A glutamate set in a strand, close to a patch of leucine and isoleucine side chains, was the most distinctive residue of this site on a WYL domain-containing protein from Lachnospiraceae. The binder was a nanobody. All structures and outcomes described here were computed rather than measured.

Target sequence: MGNTINLGRMISCEKYNGTLSLEKDNLLRPRKVIFELVDKRNALERVLLHFAHFEKHVKKLDDLHYLITIFYDKEDETEMLIRILSFGPMIKVTAPKHFVGLIKKRLIEQKSCGL

Starting nanobody: QVQLVESGGGLVQAGDSLRLACAASGISISDYNMGWFRQAPGKEREYIARIYAVSGDTYYADSVKGRYTISRDNAKNTAYLQMNSLKPEDTANYYCAAAGEDGPVSDNSPPLYWGQGTQVTVSS

Folding the sequences together gives this model.
Amino acid sequence: MGNTINLGRMISCEKYNGTLSLEKDNLLRPRKVIFELVDKRNALERVLLHFAHFEKHVKKLDDLHYLITIFYDKEDETEMLIRILSFGPMIKVTAPKHFVGLIKKRLIEQKSCGL
Amino acid sequence: QVQLVESGGGLVQAGDSLRLACAASGISISDYNMGWFRQAPGKEREYIARIYAVSGDTYYADSVKGRYTISRDNAKNTAYLQMNSLKPEDTANYYCAAAGEDGPVSDNSPPLYWGQGTQVTVSS
């Protein structure tokens, strides 16, 4: 049915007067995090397992290093952050700025608590 | 257009230091991961170092780790490679490179832009 192109897209609203902020919300893309991974202690396999249900792009850099992009929904961001931190020094988040900031904030809070 | 122009190469003695510069135009290097490669005569191009635009993290090939330092000065739109304790084996044409946020500068992930190279010759 032609009208089902979509009310998800309907934030873009062909009916009328729906072209403003609703269209922008409907066009929001999933978030992403980009990190370098050192594949020690099976870290690559563990990352692929821990993020199995997420769209991922994996680029091999050398024998031990990979650059990985993971796409996620905004609602999953805290879980993403926790999972990434659990890999310790084997993951270094390189982008985007928002996520790098989240990592730095958690590390500062952890240092302030003496942990 | 985008240009990366290397400078600072030359002839030096084993044990010397050199600093290479990579001046960029047409892009702001603050948005790009930057790196250095080298190619000795008759050999394949070799990745040397990379620096990530957002995090600032640096990585080095084992052959140069501890002797080379990559850095950037966003205000001058220039990346640098400080090379210490040079050896004859470091003799090569050195190339600056730039890649997007999701593309590291590495042998297996080719960069978007290349410089023309600057020759470094280390005599014994």

Numbering is sequential along each chain, not by an antibody scheme, and residues belong to the nanobody unless marked as the target's. At the start, CDR2 surrounded that glutamate, target E36, with a salt bridge from R50, a hydrogen bond from Y52 and the ring of Y59. In CDR3, E101 paired with target K32, while P104 rested against target L61 and L67. Each variant was made from, and compared with, the best sequence so far, called the working design.

## Variant 1: positions 102 and 109

D102→E with S109→N was expected to enhance affinity. The longer acid kept the backbone hydrogen bond to target K59, and also reached target K32 for a salt bridge and lay against target T69. N109 settled against target K59, which serine had only grazed. Elsewhere, Y59 left target E36 and joined R50 in engaging target D62. Neither replacement could be credited alone, and both entered the working design.

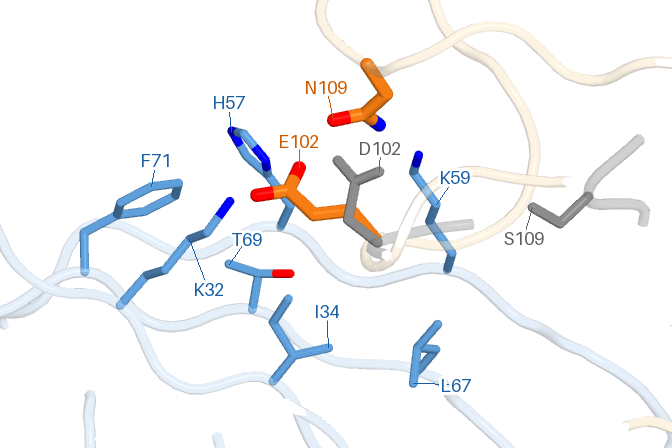
D102→E and S109→N, with old side chains in gray, new ones in orange and target residues, including K32, K59 and T69, in blue. These views use one predicted model apiece and draw its polar contacts as dashes; a bond that most other predictions lack is treated as absent in the text.

## Variant 2: positions 55, 101 and 103

Together, S55→Q, E101→V and G103→F underperformed badly in silico. S55 had shared a backbone hydrogen bond with target T94, and E101 had paired with target K32. Valine cannot form that salt bridge, and phenylalanine may have crowded the glycine's place near target K59 and L67, but no reliable arrangement emerged to confirm either idea.

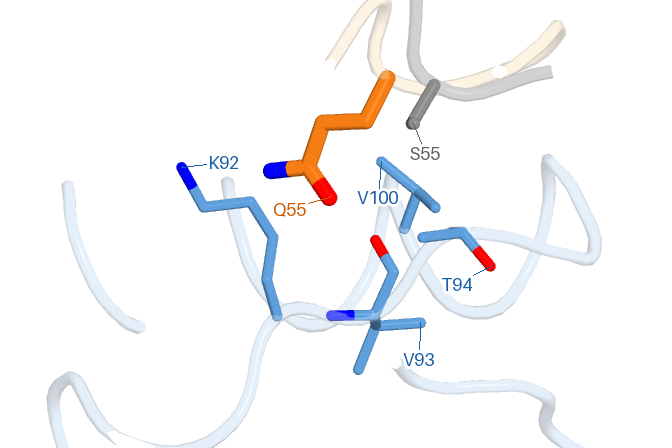
S55→Q beside target K92, V93, T94 and V100.

## Variant 3: positions 106 and 108

The variant carrying S106→T and N108→D was expected to be a much weaker binder. Local contacts did not explain this, since neither position held the target firmly before or after. The losses appeared farther away, including the backbone bond from S55 to target T94 and the salt bridge from E101 to target K32.

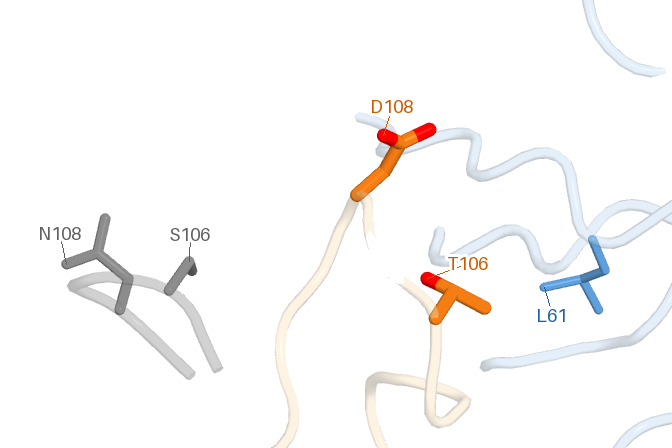
S106→T and N108→D near target L61, with the old binder laid onto the new pose.

## Variant 4: positions 52 and 59

Y52→H and Y59→S were expected to reduce affinity sharply. Y52 had hydrogen-bonded to target E36 while leaning on target L67 and T94, and Y59 had engaged target D62 and H65. Smaller side chains probably could not span the same distances, although the complex was too uncertain to show new contacts.

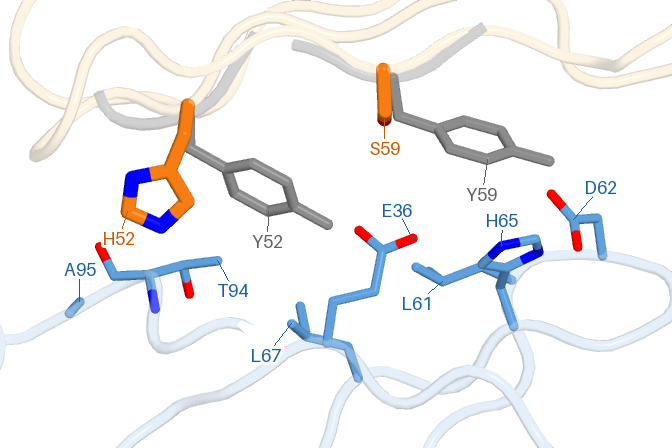
Y52→H and Y59→S, laid onto the earlier design's pose, near target E36, D62, H65 and L67.

## Variant 5: positions 57, 59 and 102

A far weaker binder was expected from D57→W, Y59→R and E102→K. D57 had lain against target K92, Y59 had bonded to target D62, and E102 had paired with target K32. The variant could not be placed with confidence. Removing acids beside target lysines while adding positive charge plausibly turned attraction into repulsion.

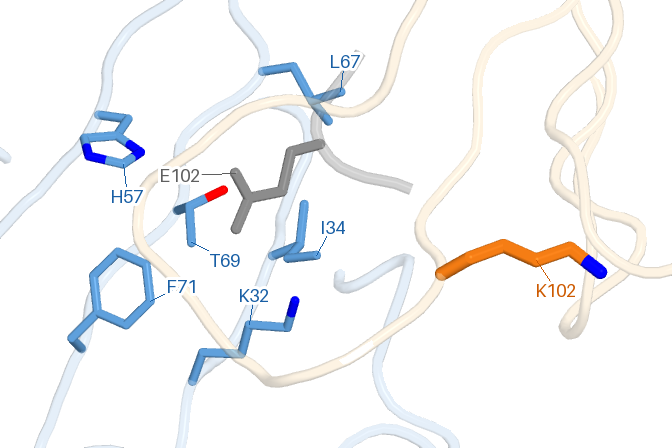
E102→K, laid onto the earlier design's pose, near target K32, I34 and T69.

## Variant 6: positions 101 to 103

The combination of E101→M, E102→D and G103→Q underperformed in silico. Both glutamates had formed salt bridges with target K32, whereas M101 and D102 only skimmed the surface around target I34. Q103 gained a hydrogen bond to target K59, but this apparently did not repay the lost charge pairing. The working design remained variant 1.

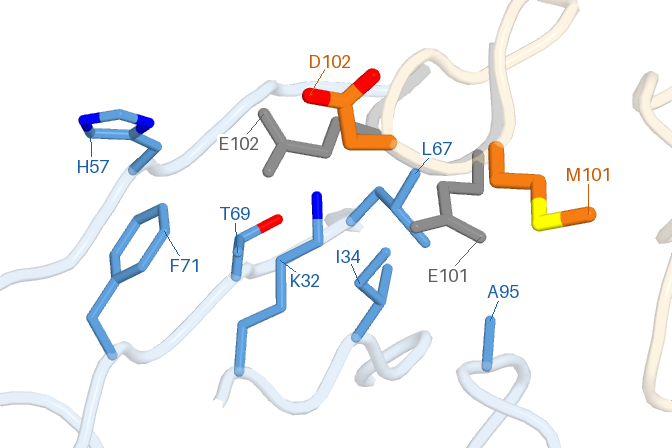
E101→M and E102→D beside target K32, I34, T69 and A95.

## Variant 7: positions 52, 59 and 109

With Y52→M, Y59→H and N109→W, predicted affinity fell steeply. Methionine lacks the hydroxyl that Y52 had offered target E36, histidine is shorter than the tyrosine that had reached target D62, and tryptophan may have been too bulky beside target K59. Without a dependable structure, these causes could not be separated.

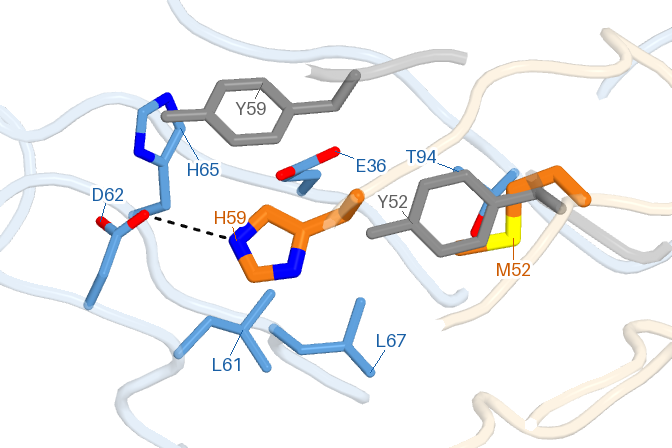
Y52→M and Y59→H near target E36, D62, H65 and L67.

## Variant 8: positions 103, 104 and 108

G103→D, P104→V and N108→D outperformed the working design in silico. Where glycine had offered almost nothing, D103 formed a salt bridge with target K59. V104 covered target L67 as well as target L61, and D108 also came against target L61. Y59 returned to target E36 as it and R50 released target D62. Better charge pairing and fuller hydrophobic cover may both have helped, and all three replacements were carried forward. N108→D had also appeared in variant 3, a reminder that a losing combination does not condemn each of its members.

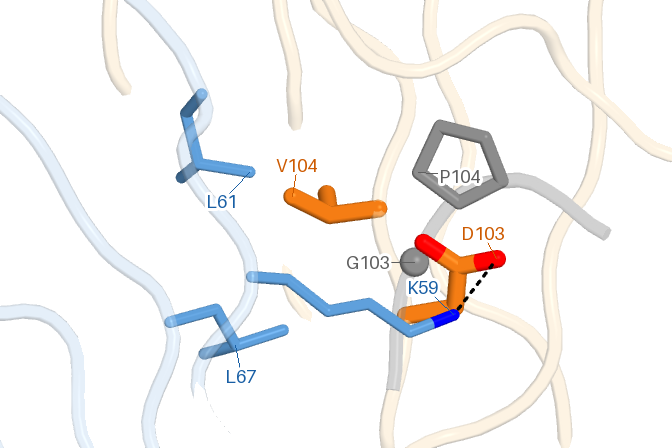
G103→D and P104→V near target K59, L61 and L67, with the old binder laid onto the new pose.

## Variant 9: position 107

On its own, D107→K was expected to enhance affinity. The aspartate had merely brushed target L61. The lysine made a backbone-to-backbone hydrogen bond with that residue and lay against target D62. No salt bridge appeared, but reversing a negative charge may have let CDR3 settle closer to this acidic target loop, even though D108 now sat near the like charge of target D63. K107 joined the working design.

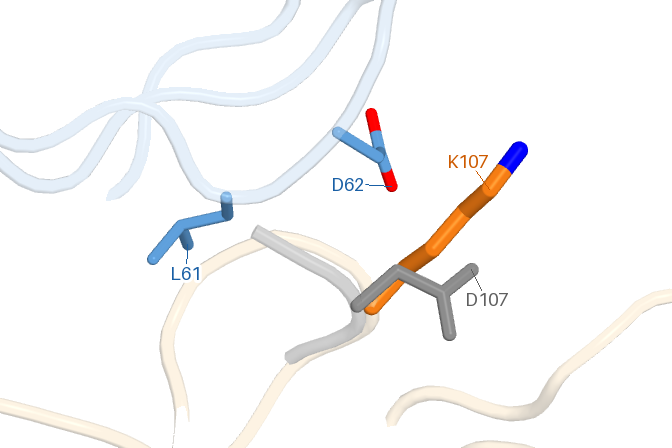
D107→K beside target L61 and D62.

## Variant 10: position 102

Reverting with E102→D left predicted affinity essentially unchanged. The shorter acid gave up the salt bridge with target K32 and contact with target I34 and T69, making a backbone hydrogen bond to target K59 instead. Glutamate's reach thus seemed dispensable here, perhaps because E101 still paired with target K32. The working design kept E102.

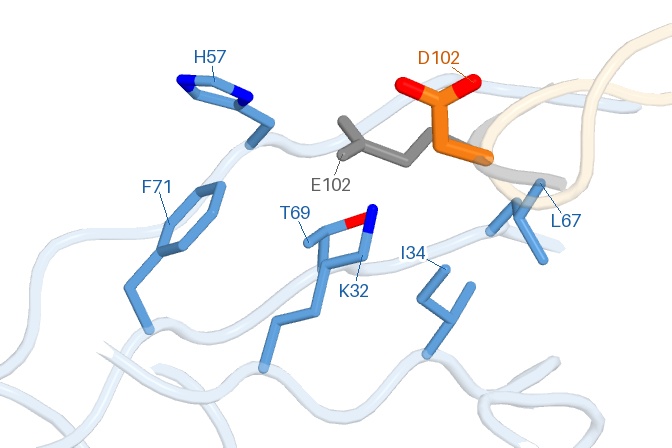
E102→D near target K32, I34 and T69.

## Variant 11: positions 52, 57 and 59

Y52→F, D57→G and Y59→R underperformed by a wide margin in silico. Both tyrosines had contacted target E36, while D57 had hardly met the target. Phenylalanine keeps the ring but loses the hydroxyl, which suggested that the hydrogen bond from Y52 mattered. The other replacements could equally have contributed, and no trustworthy binding mode was found.

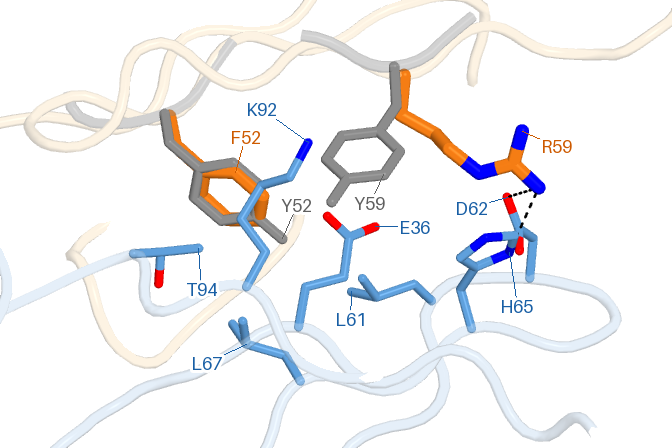
Y52→F and Y59→R near target E36, L67 and T94.

## Variant 12: positions 50, 52 and 55

R50→K, Y52→E and S55→R were expected to reduce affinity greatly. R50 and Y52 had both bonded to target E36, and S55 had held the backbone of target T94. The new geometry was unresolved, but glutamate at 52 would likely have faced the like charge of target E36, and arginine at 55 that of target K92.

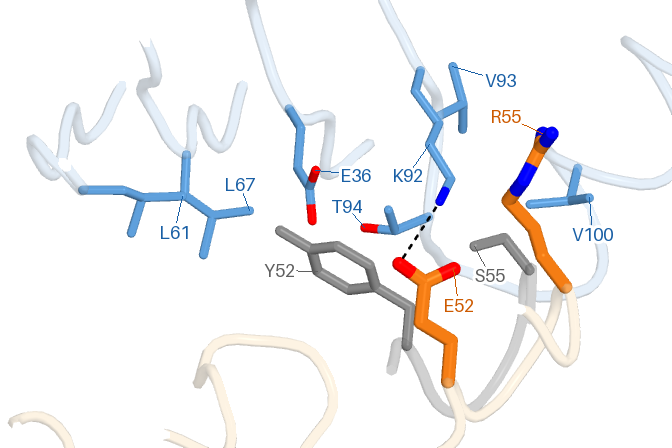
Y52→E and S55→R near target E36, K92 and T94.

## Variant 13: positions 52, 59 and 106

Combining Y52→A, Y59→G and S106→R gave what was expected to be a much weaker binder. The rings that had flanked target E36 were gone, and a long arginine replaced the serine bonded to the backbone of target L61. Lost packing was a reasonable explanation, though the nanobody's position remained uncertain.

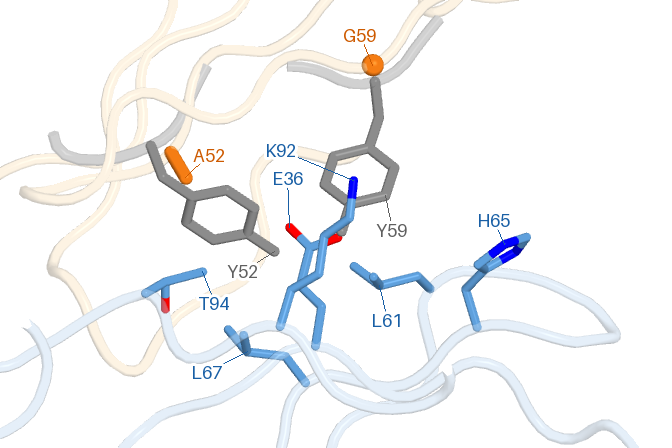
Y52→A and Y59→G near target E36, L67 and T94.

## Variant 14: positions 55, 101 and 104

S55→Q, E101→L and V104→A performed about as well as the working design in silico. Q55 traded the backbone bond with target T94 for a hydrogen bond to the backbone of target V93. L101 lost the salt bridge with target K32, and A104 no longer reached target L67. The nanobody shifted and R50 paired with target D62, which may have compensated. These replacements were not retained.

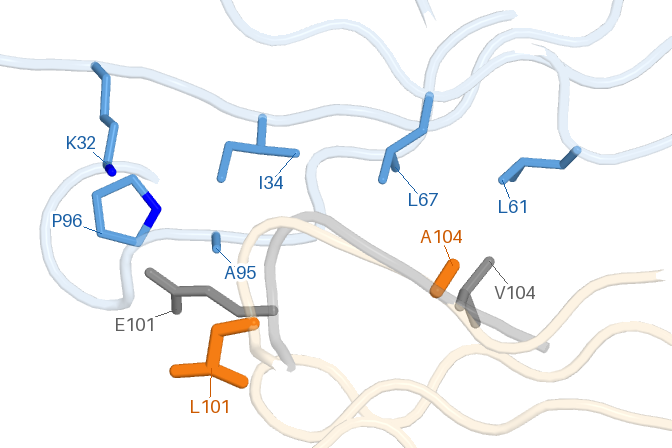
E101→L and V104→A near target K32, I34, L61 and L67.

## Variant 15: positions 102 and 108

Little change in affinity was expected from E102→D with D108→N. The neutral amide removed the like-charge approach to target D63 and added a hydrogen bond to the backbone of target L61. However, D102 lost target K32 and, as the nanobody moved, S55 lost its backbone bond to target T94. Gains and losses appeared to cancel, and the working design stood.

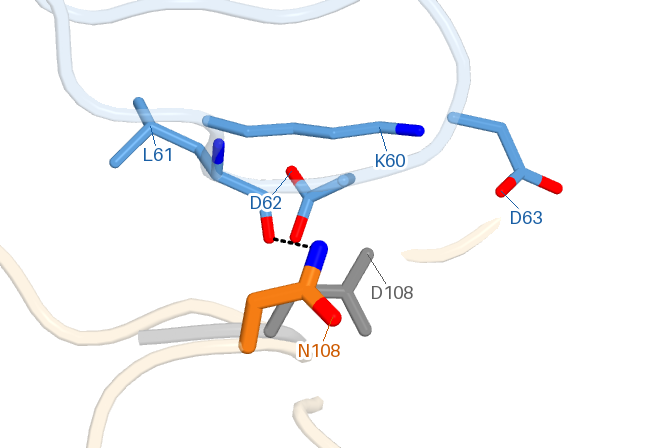
D108→N beside target K60, L61, D62 and D63.

## Variant 16: positions 52, 55 and 109

Y52→L, S55→D and N109→G underperformed severely in silico. Leucine lost the tyrosine's hold on target E36 and L67, and D55 exchanged the backbone bond with target T94 for a salt bridge with target K92. Position 109 had little contact to lose. The nanobody changed position, and the new ion pair seemingly could not offset the disruption.

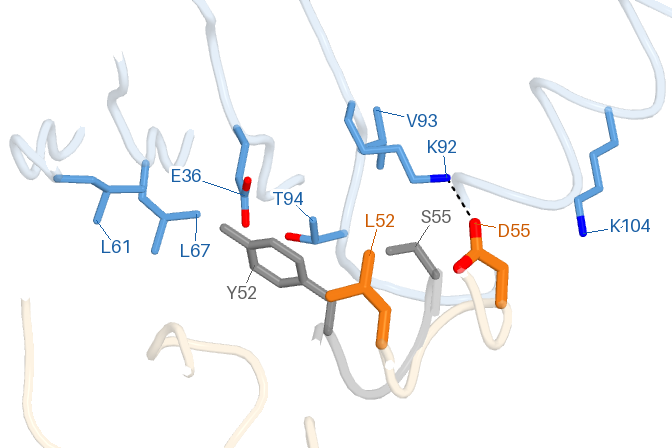
Y52→L and S55→D near target E36, L67, K92 and T94.

## The resulting design

The best design was variant 9, which carried D102→E, G103→D, P104→V, D107→K, N108→D and S109→N, all in CDR3. It was expected to be a far stronger binder than the start, and its interface was confidently predicted.

Final sequence: QVQLVESGGGLVQAGDSLRLACAASGISISDYNMGWFRQAPGKEREYIARIYAVSGDTYYADSVKGRYTISRDNAKNTAYLQMNSLKPEDTANYYCAAAGEEDVVSKDNPPLYWGQGTQVTVSS

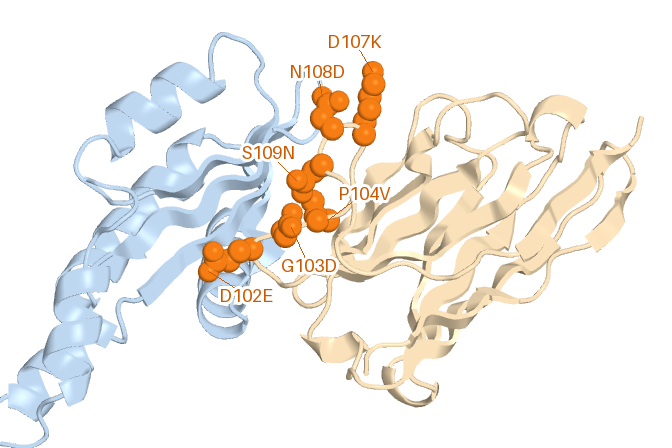
The whole final complex, with the target in pale blue, the nanobody in pale orange and side chains that differ from the start as orange spheres.

## What the predictions favored

In CDR2, the predictions favored keeping R50, Y52 and Y59 around target E36, with V54 against target A95, K97 and V100 and S55 along target T94. Tyrosine seemed to suit position 52 by offering both a hydrogen bond and a broad ring. Every variant that replaced either tyrosine fared far worse, although neither was ever replaced alone.

In CDR3, they favored acids at 101 to 103 facing target K32 and K59, a compact hydrophobic residue at 104 over target L61 and L67, and hydrogen bonds from 106 to 108 to the backbone of target L61. Lysine in place of aspartate at 107, beside target D62, was the only gain traced to a single replacement.

Losing the salt bridge to target K32 from either 101 or 102 could be tolerated. The predictions argued against combinations that removed both, put positive charge near the target's lysines, or stripped the tyrosines from around target E36.